Substitutions in a minibinder against nucleoside diphosphate kinase

Target, nucleoside diphosphate kinase: MAERTLIIVKPDGLQRRLAGEIISRFEKKGLKLVAAKLMRLSLSLAQKHYEIHRGKDFFDRAVDYISSGPVLAVVLEGPKVIEITRKMMGATFGFNADAGTIRGDYSMAYLNIVHGSDSVESAQREIPLYFTPDEILDYQMPDEKWM

Starting minibinder: GFLARMKRELQRFFDEQGPDPSQRLFLRLGRRLMREAKREQAKVPGKDRLKFENEADDIMQSAEDTFLKRHEEAAARRRRQ

Folding the sequences together gives this model.
Amino acid sequence: MAERTLIIVKPDGLQRRLAGEIISRFEKKGLKLVAAKLMRLSLSLAQKHYEIHRGKDFFDRAVDYISSGPVLAVVLEGPKVIEITRKMMGATFGFNADAGTIRGDYSMAYLNIVHGSDSVESAQREIPLYFTPDEILDYQMPDEKWM
Amino acid sequence: GFLARMKRELQRFFDEQGPDPSQRLFLRLGRRLMREAKREQAKVPGKDRLKFENEADDIMQSAEDTFLKRHEEAAARRRRQ
């Protein structure tokens, strides 16, 4: 089975017009885009997304942040896609993310512009929150022979 | 261990800075602590590295939440008078 991850361009990433740049970086790395949707999270969905943090002092702010405006949700597919996308995004906090990573180049603080699943288990839980099976496409990219 | 020290250093920062903490000093402290956390993570067995990373991130996310709350409150006071 192909490994998949959920990527969300968060409201600040979208409002700063970074969605195209972020998706372009993943595509140029050779990762396959298999689902995408511009959407606004309901409060309920945002709480489900952050369920593992329920009870922590930052939970409400995190929920409010991701539901504060539209996001671009995507599913990327590729070998070791979770490891690769986590490296490409950089450390959670932009002030600590290396130059060349998405967050290191564009984020300075708490508003860190992008979410990516941190494990296969997290991706398996997160993707169905945003996409039905019919919304995830199975297709071949012509350049897969170069991968 | 390191995570406990990280919490104590951040708590000391907020205790010392009070209701209007310096953003420059907060960011400098955060950068140092997260660099140290990365070094400490490398010493952890591979199976435990994600957990260590998530715990360090949680600690720092709580600190950033505290900083943002105080910063917003201080800014609101300045706008009112």
């Amino acid at each position: 089975m192909a490994e998949r991850t959920l990527i969300i361009v968060k409201p600040d990433g979208l409002q700063r017009r970074l969605a195209g740049e972020i998706i372009s970086r993943f595509e140029k790395k050779g990762l396959k885009l298999v689902a995408a949707k511009l959407m606004r999270l309901s409060l309920s969905l945002a709480q489900k997304h952050y369920e593992i943090h329920r009870g922590k002092d930052f939970f409400d702010r995190a929920v409010d942040y991701i539901s504060s405006g539209p996001v671009l949700a995507v599913v990327l597919e590729g070998p070791k896609v979770i490891e690769i996308t986590r490296k490409m995004m950089g450390a959670t906090f932009g002030f600590n993310a290396d130059a060349g990573t998405i967050r290191g180049d564009y984020s300075m603080a708490y508003l860190n512009i992008v979410h990516g699943s941190d494990s296969v288990e997290s991706a398996q839980r997160e993707i169905p929150l945003y996409f039905t099976p019919d919304e995830i496409l199975d297709y071949q990219m012509p350049d897969e022979k170069w991968m | 261990g390191f995570l406990a020290r990280m919490k104590r250093e951040l708590q000391r920062f907020f205790d010392e800075q009070g209701p209007d903490p310096s953003q420059r000093l907060f960011l400098r402290l955060g950068r140092r602590l997260m660099r140290e956390a990365k070094r400490e993570q490398a010493k952890v067995p591979g199976k435990d590295r994600l957990k260590f990373e998530n715990e360090a991130d949680d600690i720092m996310q709580s600190a950033e939440d505290t900083f943002l709350k105080r910063h917003e409150e201080a800014a609101a006071r300045r706008r009112r008078q």

All structures and effects were computed rather than measured, with each outcome reflecting how a predicted interface scored.

1. The R31I substitution replaced an arginine in binder helix 2 that lay against target F95. This variant scored below the starting sequence, which remained the parent sequence. No reliable binding arrangement was predicted for it, so the cause could not be traced to particular contacts.

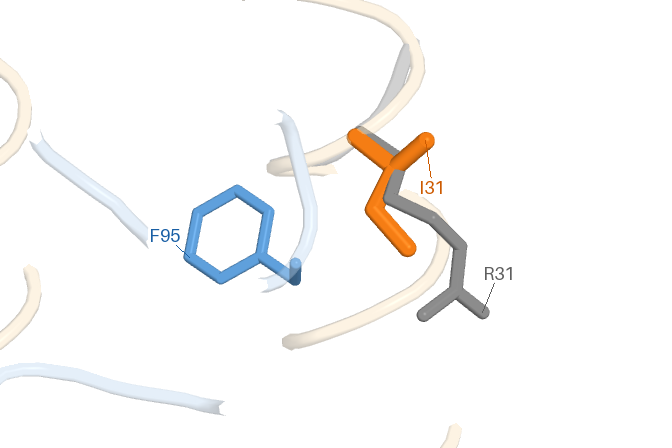
R31I overlaid on the parent pose near target F95, with the old side chain in gray, the new one in orange and the target in blue. The close-ups each come from a single predicted structure, whose polar contacts are dashed; only those that persist from model to model count as bonds in the text.

2. In binder helix 3, Q61A shortened a glutamine that rested on target F58. The substitution was predicted to boost binding greatly and was carried forward. Alanine kept the contact with F58, and probably suited the site because it favors a helix and presents a methyl group, rather than a polar amide, to the aromatic ring.

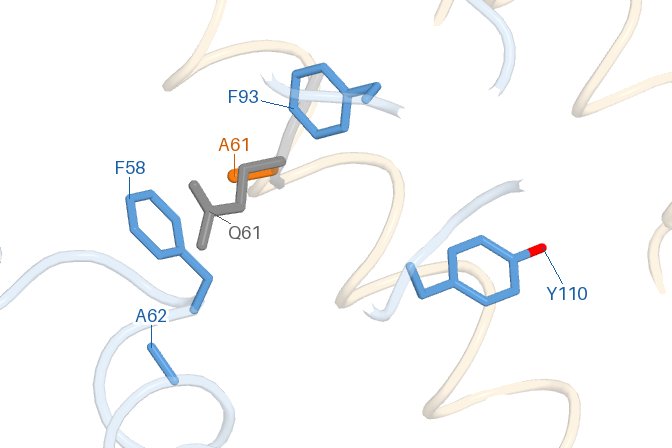
Q61A with target F58, A62, F93 and Y110.

3. Binder D57, which hydrogen-bonded to target T92 and touched target F93, was exchanged in D57W. The variant scored far below the parent sequence. Its placement on the target was uncertain, but a bulky indole would plausibly both forfeit the hydrogen bond and crowd the site.

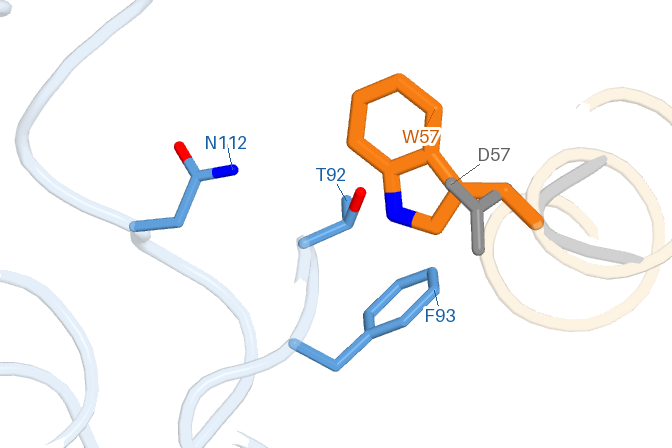
D57W overlaid on the parent pose, with target T92, F93 and N112.

4. S62D altered a binder serine that formed a hydrogen bond with target D57. It was predicted to diminish binding. The new aspartate touched target D57 and hydrogen-bonded to the backbone of that residue and of target F58. However, it also brought two negative charges close together, and their repulsion may have outweighed these contacts.

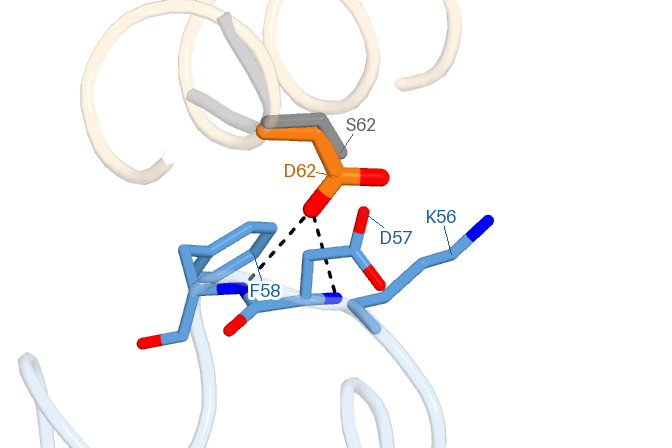
S62D with target K56, D57 and F58.

5. N54R lengthened a binder side chain that was hydrogen-bonded to target D118. Scoring above the parent sequence, this variant took its place. The arginine formed a salt bridge with D118 and a hydrogen bond with target S122, suggesting that its complementary charge and longer reach were both useful.

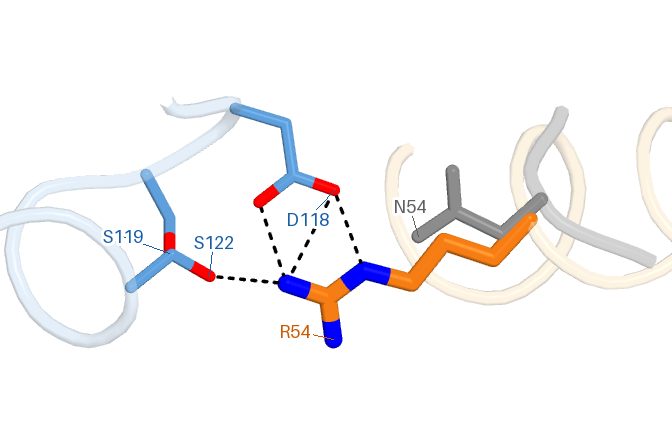
N54R with target D118, S119 and S122.

6. A61I enlarged the binder alanine lying against target F58, and the variant scored far below the parent sequence. Isoleucine touched target F58 and F93, but binder M34 lost contact with target N96, and binder D57 with target F93. A side chain that branches so close to the backbone may have fitted poorly and shifted the neighboring interface.

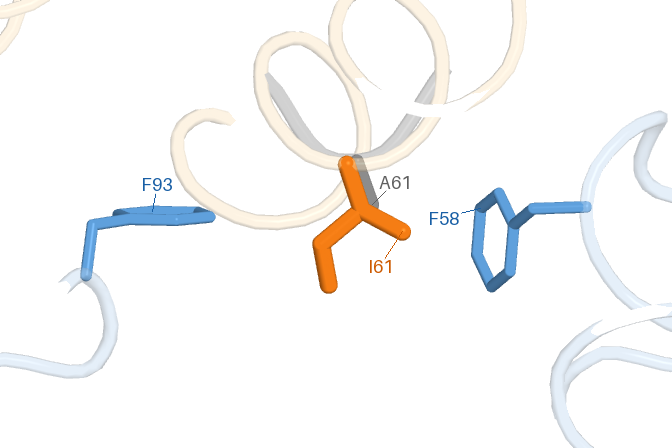
A61I with target F58 and F93.

7. In helix 2, M34N replaced a binder methionine nestled against target F93, F95 and N96. The change was predicted to diminish binding sharply. Asparagine hydrogen-bonded to N96 but reached neither aromatic ring, and binder Q23, D57 and M60 lost contacts with target Y110, F93 and F95, respectively. The new polar bond apparently could not make up for the long hydrophobic side chain.

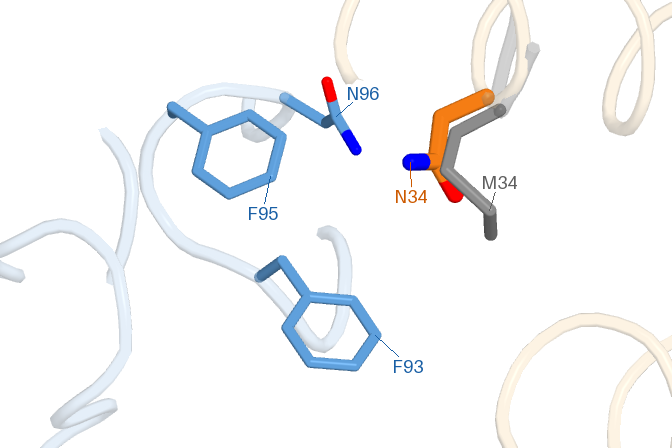
M34N with target F93, F95 and N96.

8. E64F placed an aromatic ring where a binder glutamate contacted target F93 and Y110. The variant scored about level with the parent sequence and was not retained. Phenylalanine kept those partners and added target F95 and A109, while target Y110 lost its hydrogen bond to binder Q23 and its contact with binder F67. The gains and losses may have cancelled.

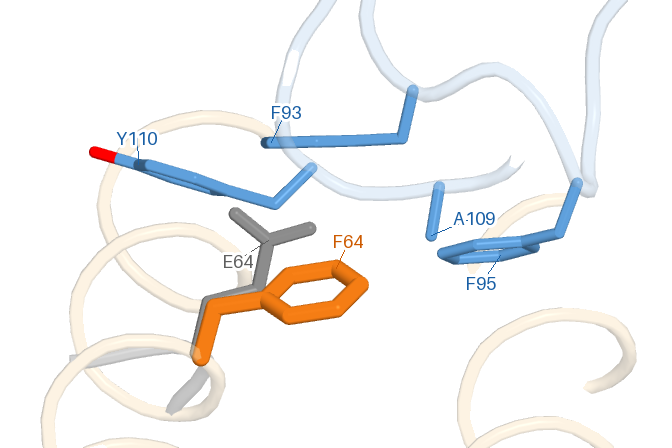
E64F with target F93, F95, A109 and Y110.

9. Binder L50, which leaned on target D118, was changed to its isomer in L50I. The result scored below the parent sequence. Isoleucine only grazed target R86 and D118, probably because its branching left less bulk at the end of the side chain, where leucine had met the target.

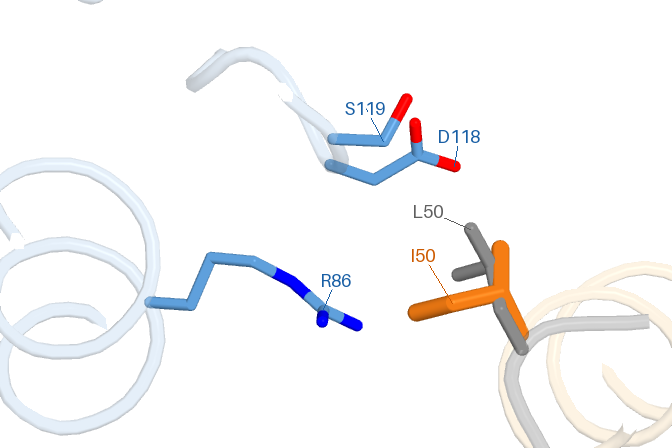
L50I with target R86, D118 and S119.

10. L68D introduced a carboxylate in place of a binder leucine packed against target R61 and Y110. Binding was predicted to diminish greatly. Aspartate still touched R61 but not Y110, which also lost its hydrogen bond to binder Q23 and its contact with binder F67. Despite the nearby positive charge, this site seemed to need nonpolar surface.

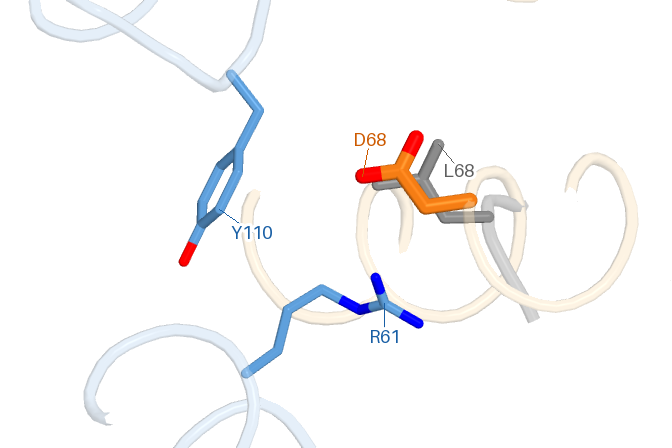
L68D with target R61 and Y110.

11. D58L replaced a binder aspartate that formed a salt bridge with target K56 and lay against target F58. This variant scored far below the parent sequence. The complex could not be modelled with confidence, so loss of the charge pair was a likely but unconfirmed cause.

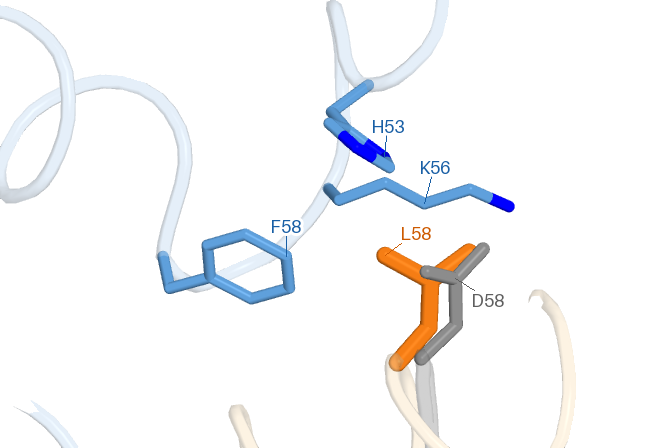
D58L with target H53, K56 and F58.

12. R31Q changed the binder arginine that, in the current parent sequence, hydrogen-bonded to the backbone of target F95. The substitution was predicted to diminish binding. Glutamine preserved that bond, although target Y110 lost its hydrogen bond to binder Q23 and its contact with binder F67. Together with R31I, this suggested a preference for arginine's length or charge that the local contacts did not explain.

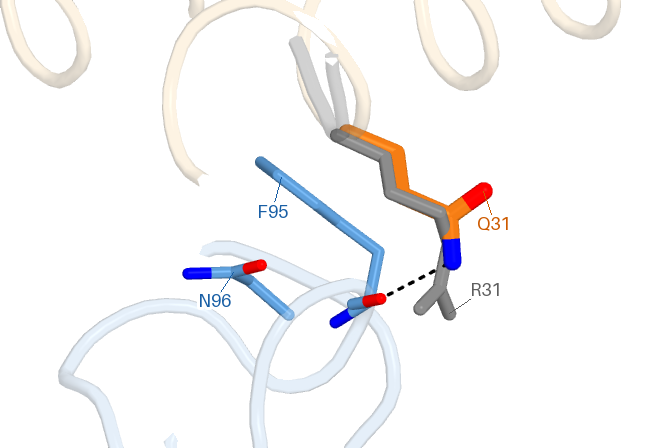
R31Q with target F95 and N96.

13. Binder K69, only in marginal contact with target D57 and R61, was replaced in K69W. The variant scored far below the parent sequence. Tryptophan merely brushed target R61, while binder E64 lost contact with target F93, and binder Q23 and F67 lost interactions with target Y110. The effect may have been indirect, through a shifted helix or the removal of positive charge near target D57.

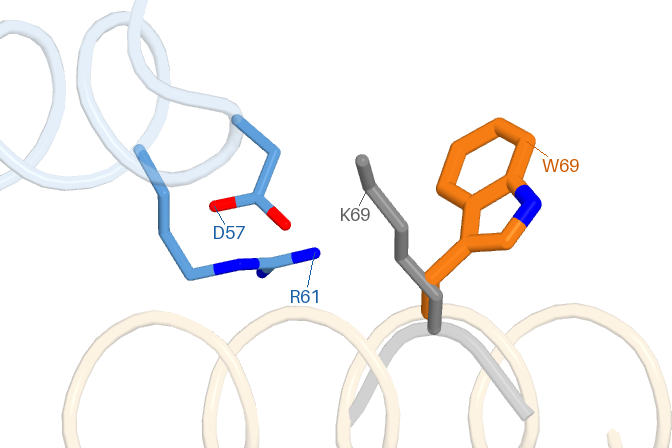
K69W with target D57 and R61.

14. A61P put proline in place of the binder alanine that met target F58. It was predicted to diminish binding severely, and no dependable model of the complex emerged. Proline lacks the backbone amide hydrogen needed within a helix, so it probably distorted helix 3, which carried most of the interface.

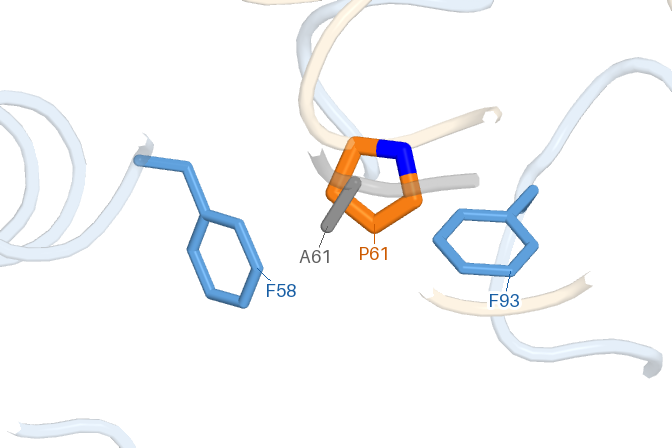
A61P with target F58 and F93.

15. M60H exchanged a binder methionine that rested against target F93 and F95. The resulting variant scored far below the parent sequence. Histidine touched both rings and binder K38 gained a salt bridge with target D98, but the hydrogen bonds from binder Q23 to target Y110 and from binder R31 to the target F95 backbone disappeared. A rigid, polar ring presumably matched this hydrophobic patch less well than flexible methionine.

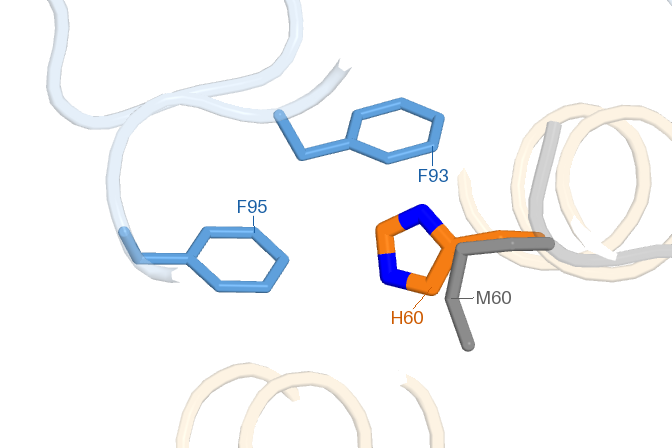
M60H with target F93 and F95.

16. D65N neutralized a binder aspartate that formed a salt bridge with target R61, touched target F58 and sat near the negative charge of target D57. The substitution was predicted to boost binding and joined Q61A/N54R in the parent sequence. Asparagine kept the F58 contact and hydrogen-bonded to target R61 and the target D57 backbone, while binder A61 gained contact with target F93. Relief of charge repulsion was the likely benefit, consistent with S62D.

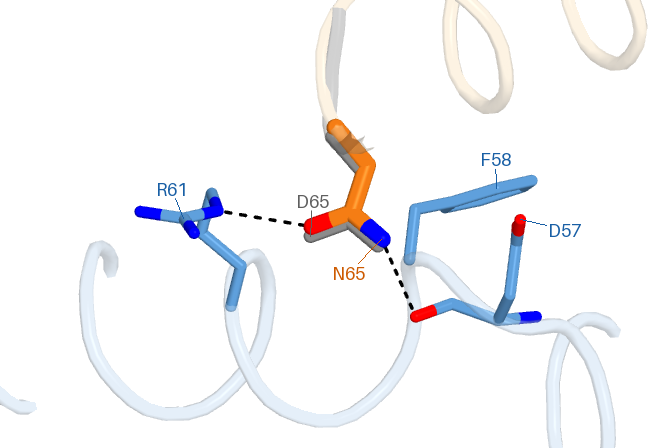
D65N with target D57, F58 and R61.

17. A61Y replaced the binder alanine that now touched both target F58 and F93. Predicted binding was essentially unchanged, and alanine was kept. Tyrosine contacted both rings as well as target T92, and binder F26 came to rest on target Y110. Tolerance of so large a residue suggested that shape, more than volume, had counted against isoleucine at this position.

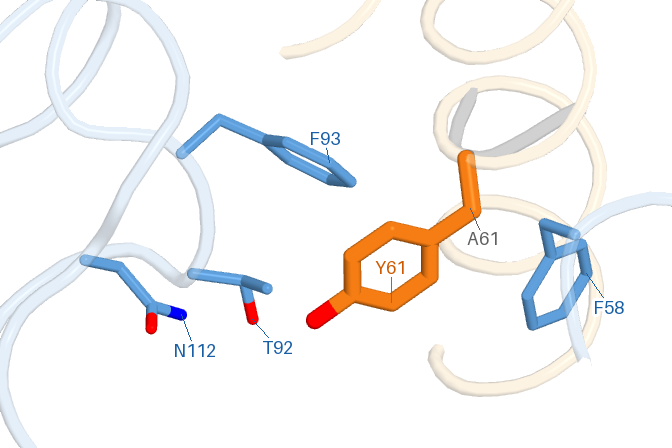
A61Y with target F58, T92, F93 and N112.

18. Binder E53, the salt-bridge partner of target R86, was substituted in E53L. This variant scored far below the parent sequence. Leucine scarcely reached R86, and although binder F26 gained contact with target Y110, binder Q23 lost its hydrogen bond to that tyrosine and binder A61 parted from target F93. The charge pair probably helped to anchor this end of helix 3.

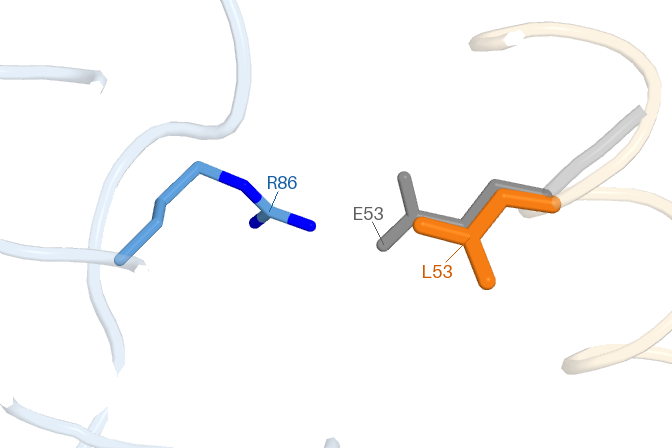
E53L with target R86.

19. L68F enlarged the binder leucine that lay against target R61 and Y110. The change was predicted to diminish binding. Phenylalanine retained both partners, but binder Q23 no longer hydrogen-bonded to Y110 and binder A61 no longer touched target F93. Hydrophobicity alone therefore seemed insufficient, and the flat ring may have seated the helix less well than leucine did.

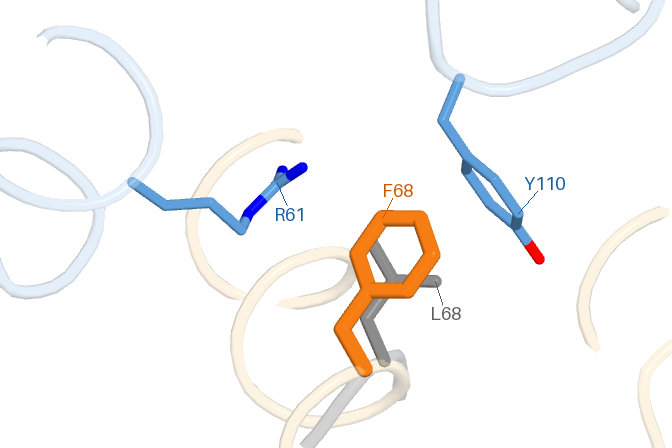
L68F with target R61 and Y110.

The best design overall was variant 16, which carried N54R/Q61A/D65N, scored far above the starting sequence and had a confidently predicted interface.

Final sequence: GFLARMKRELQRFFDEQGPDPSQRLFLRLGRRLMREAKREQAKVPGKDRLKFEREADDIMASAENTFLKRHEEAAARRRRQ

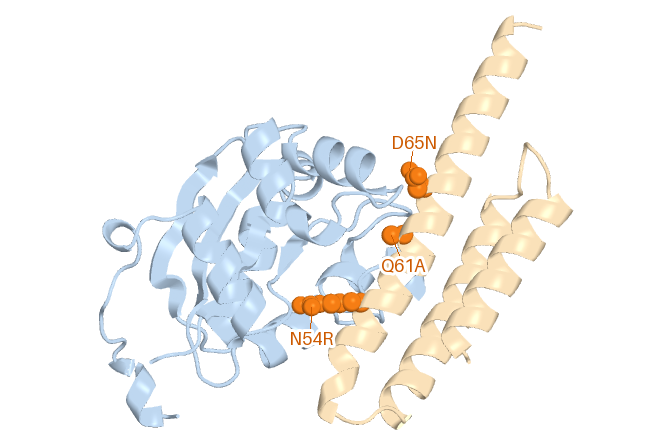
The final complex, with the target in pale blue, the binder in pale orange and the side chains changed by N54R/Q61A/D65N as orange spheres.

Taken together, the predictions favored well-fitted nonpolar side chains against the target's aromatic residues F58, F93, F95 and Y110. On the binder, this meant methionine at positions 34 and 60, leucine at 68 and alanine at 61. Tyrosine at 61 and phenylalanine at 64 were tolerated, but their additional contacts brought no predicted gain.

Around this core, the predictions favored complementary polar groups: binder E53 opposite target R86, binder D58 opposite target K56, binder R54 reaching target D118 and S122, and binder D57 hydrogen-bonded to target T92. Near target D57, neutral hydrogen-bonding residues were preferred, namely serine at binder position 62 and asparagine at 65. Binder R31, L50 and K69 also scored above the replacements tried.

The changes to avoid, according to the predictions, were negative charge beside target D57, leucine in place of binder E53 or D58, and polar residues at binder positions 34, 60 and 68. Mismatched shapes also appeared costly, including isoleucine at binder position 50 or 61, proline at 61, phenylalanine at 68 and tryptophan at 57 or 69.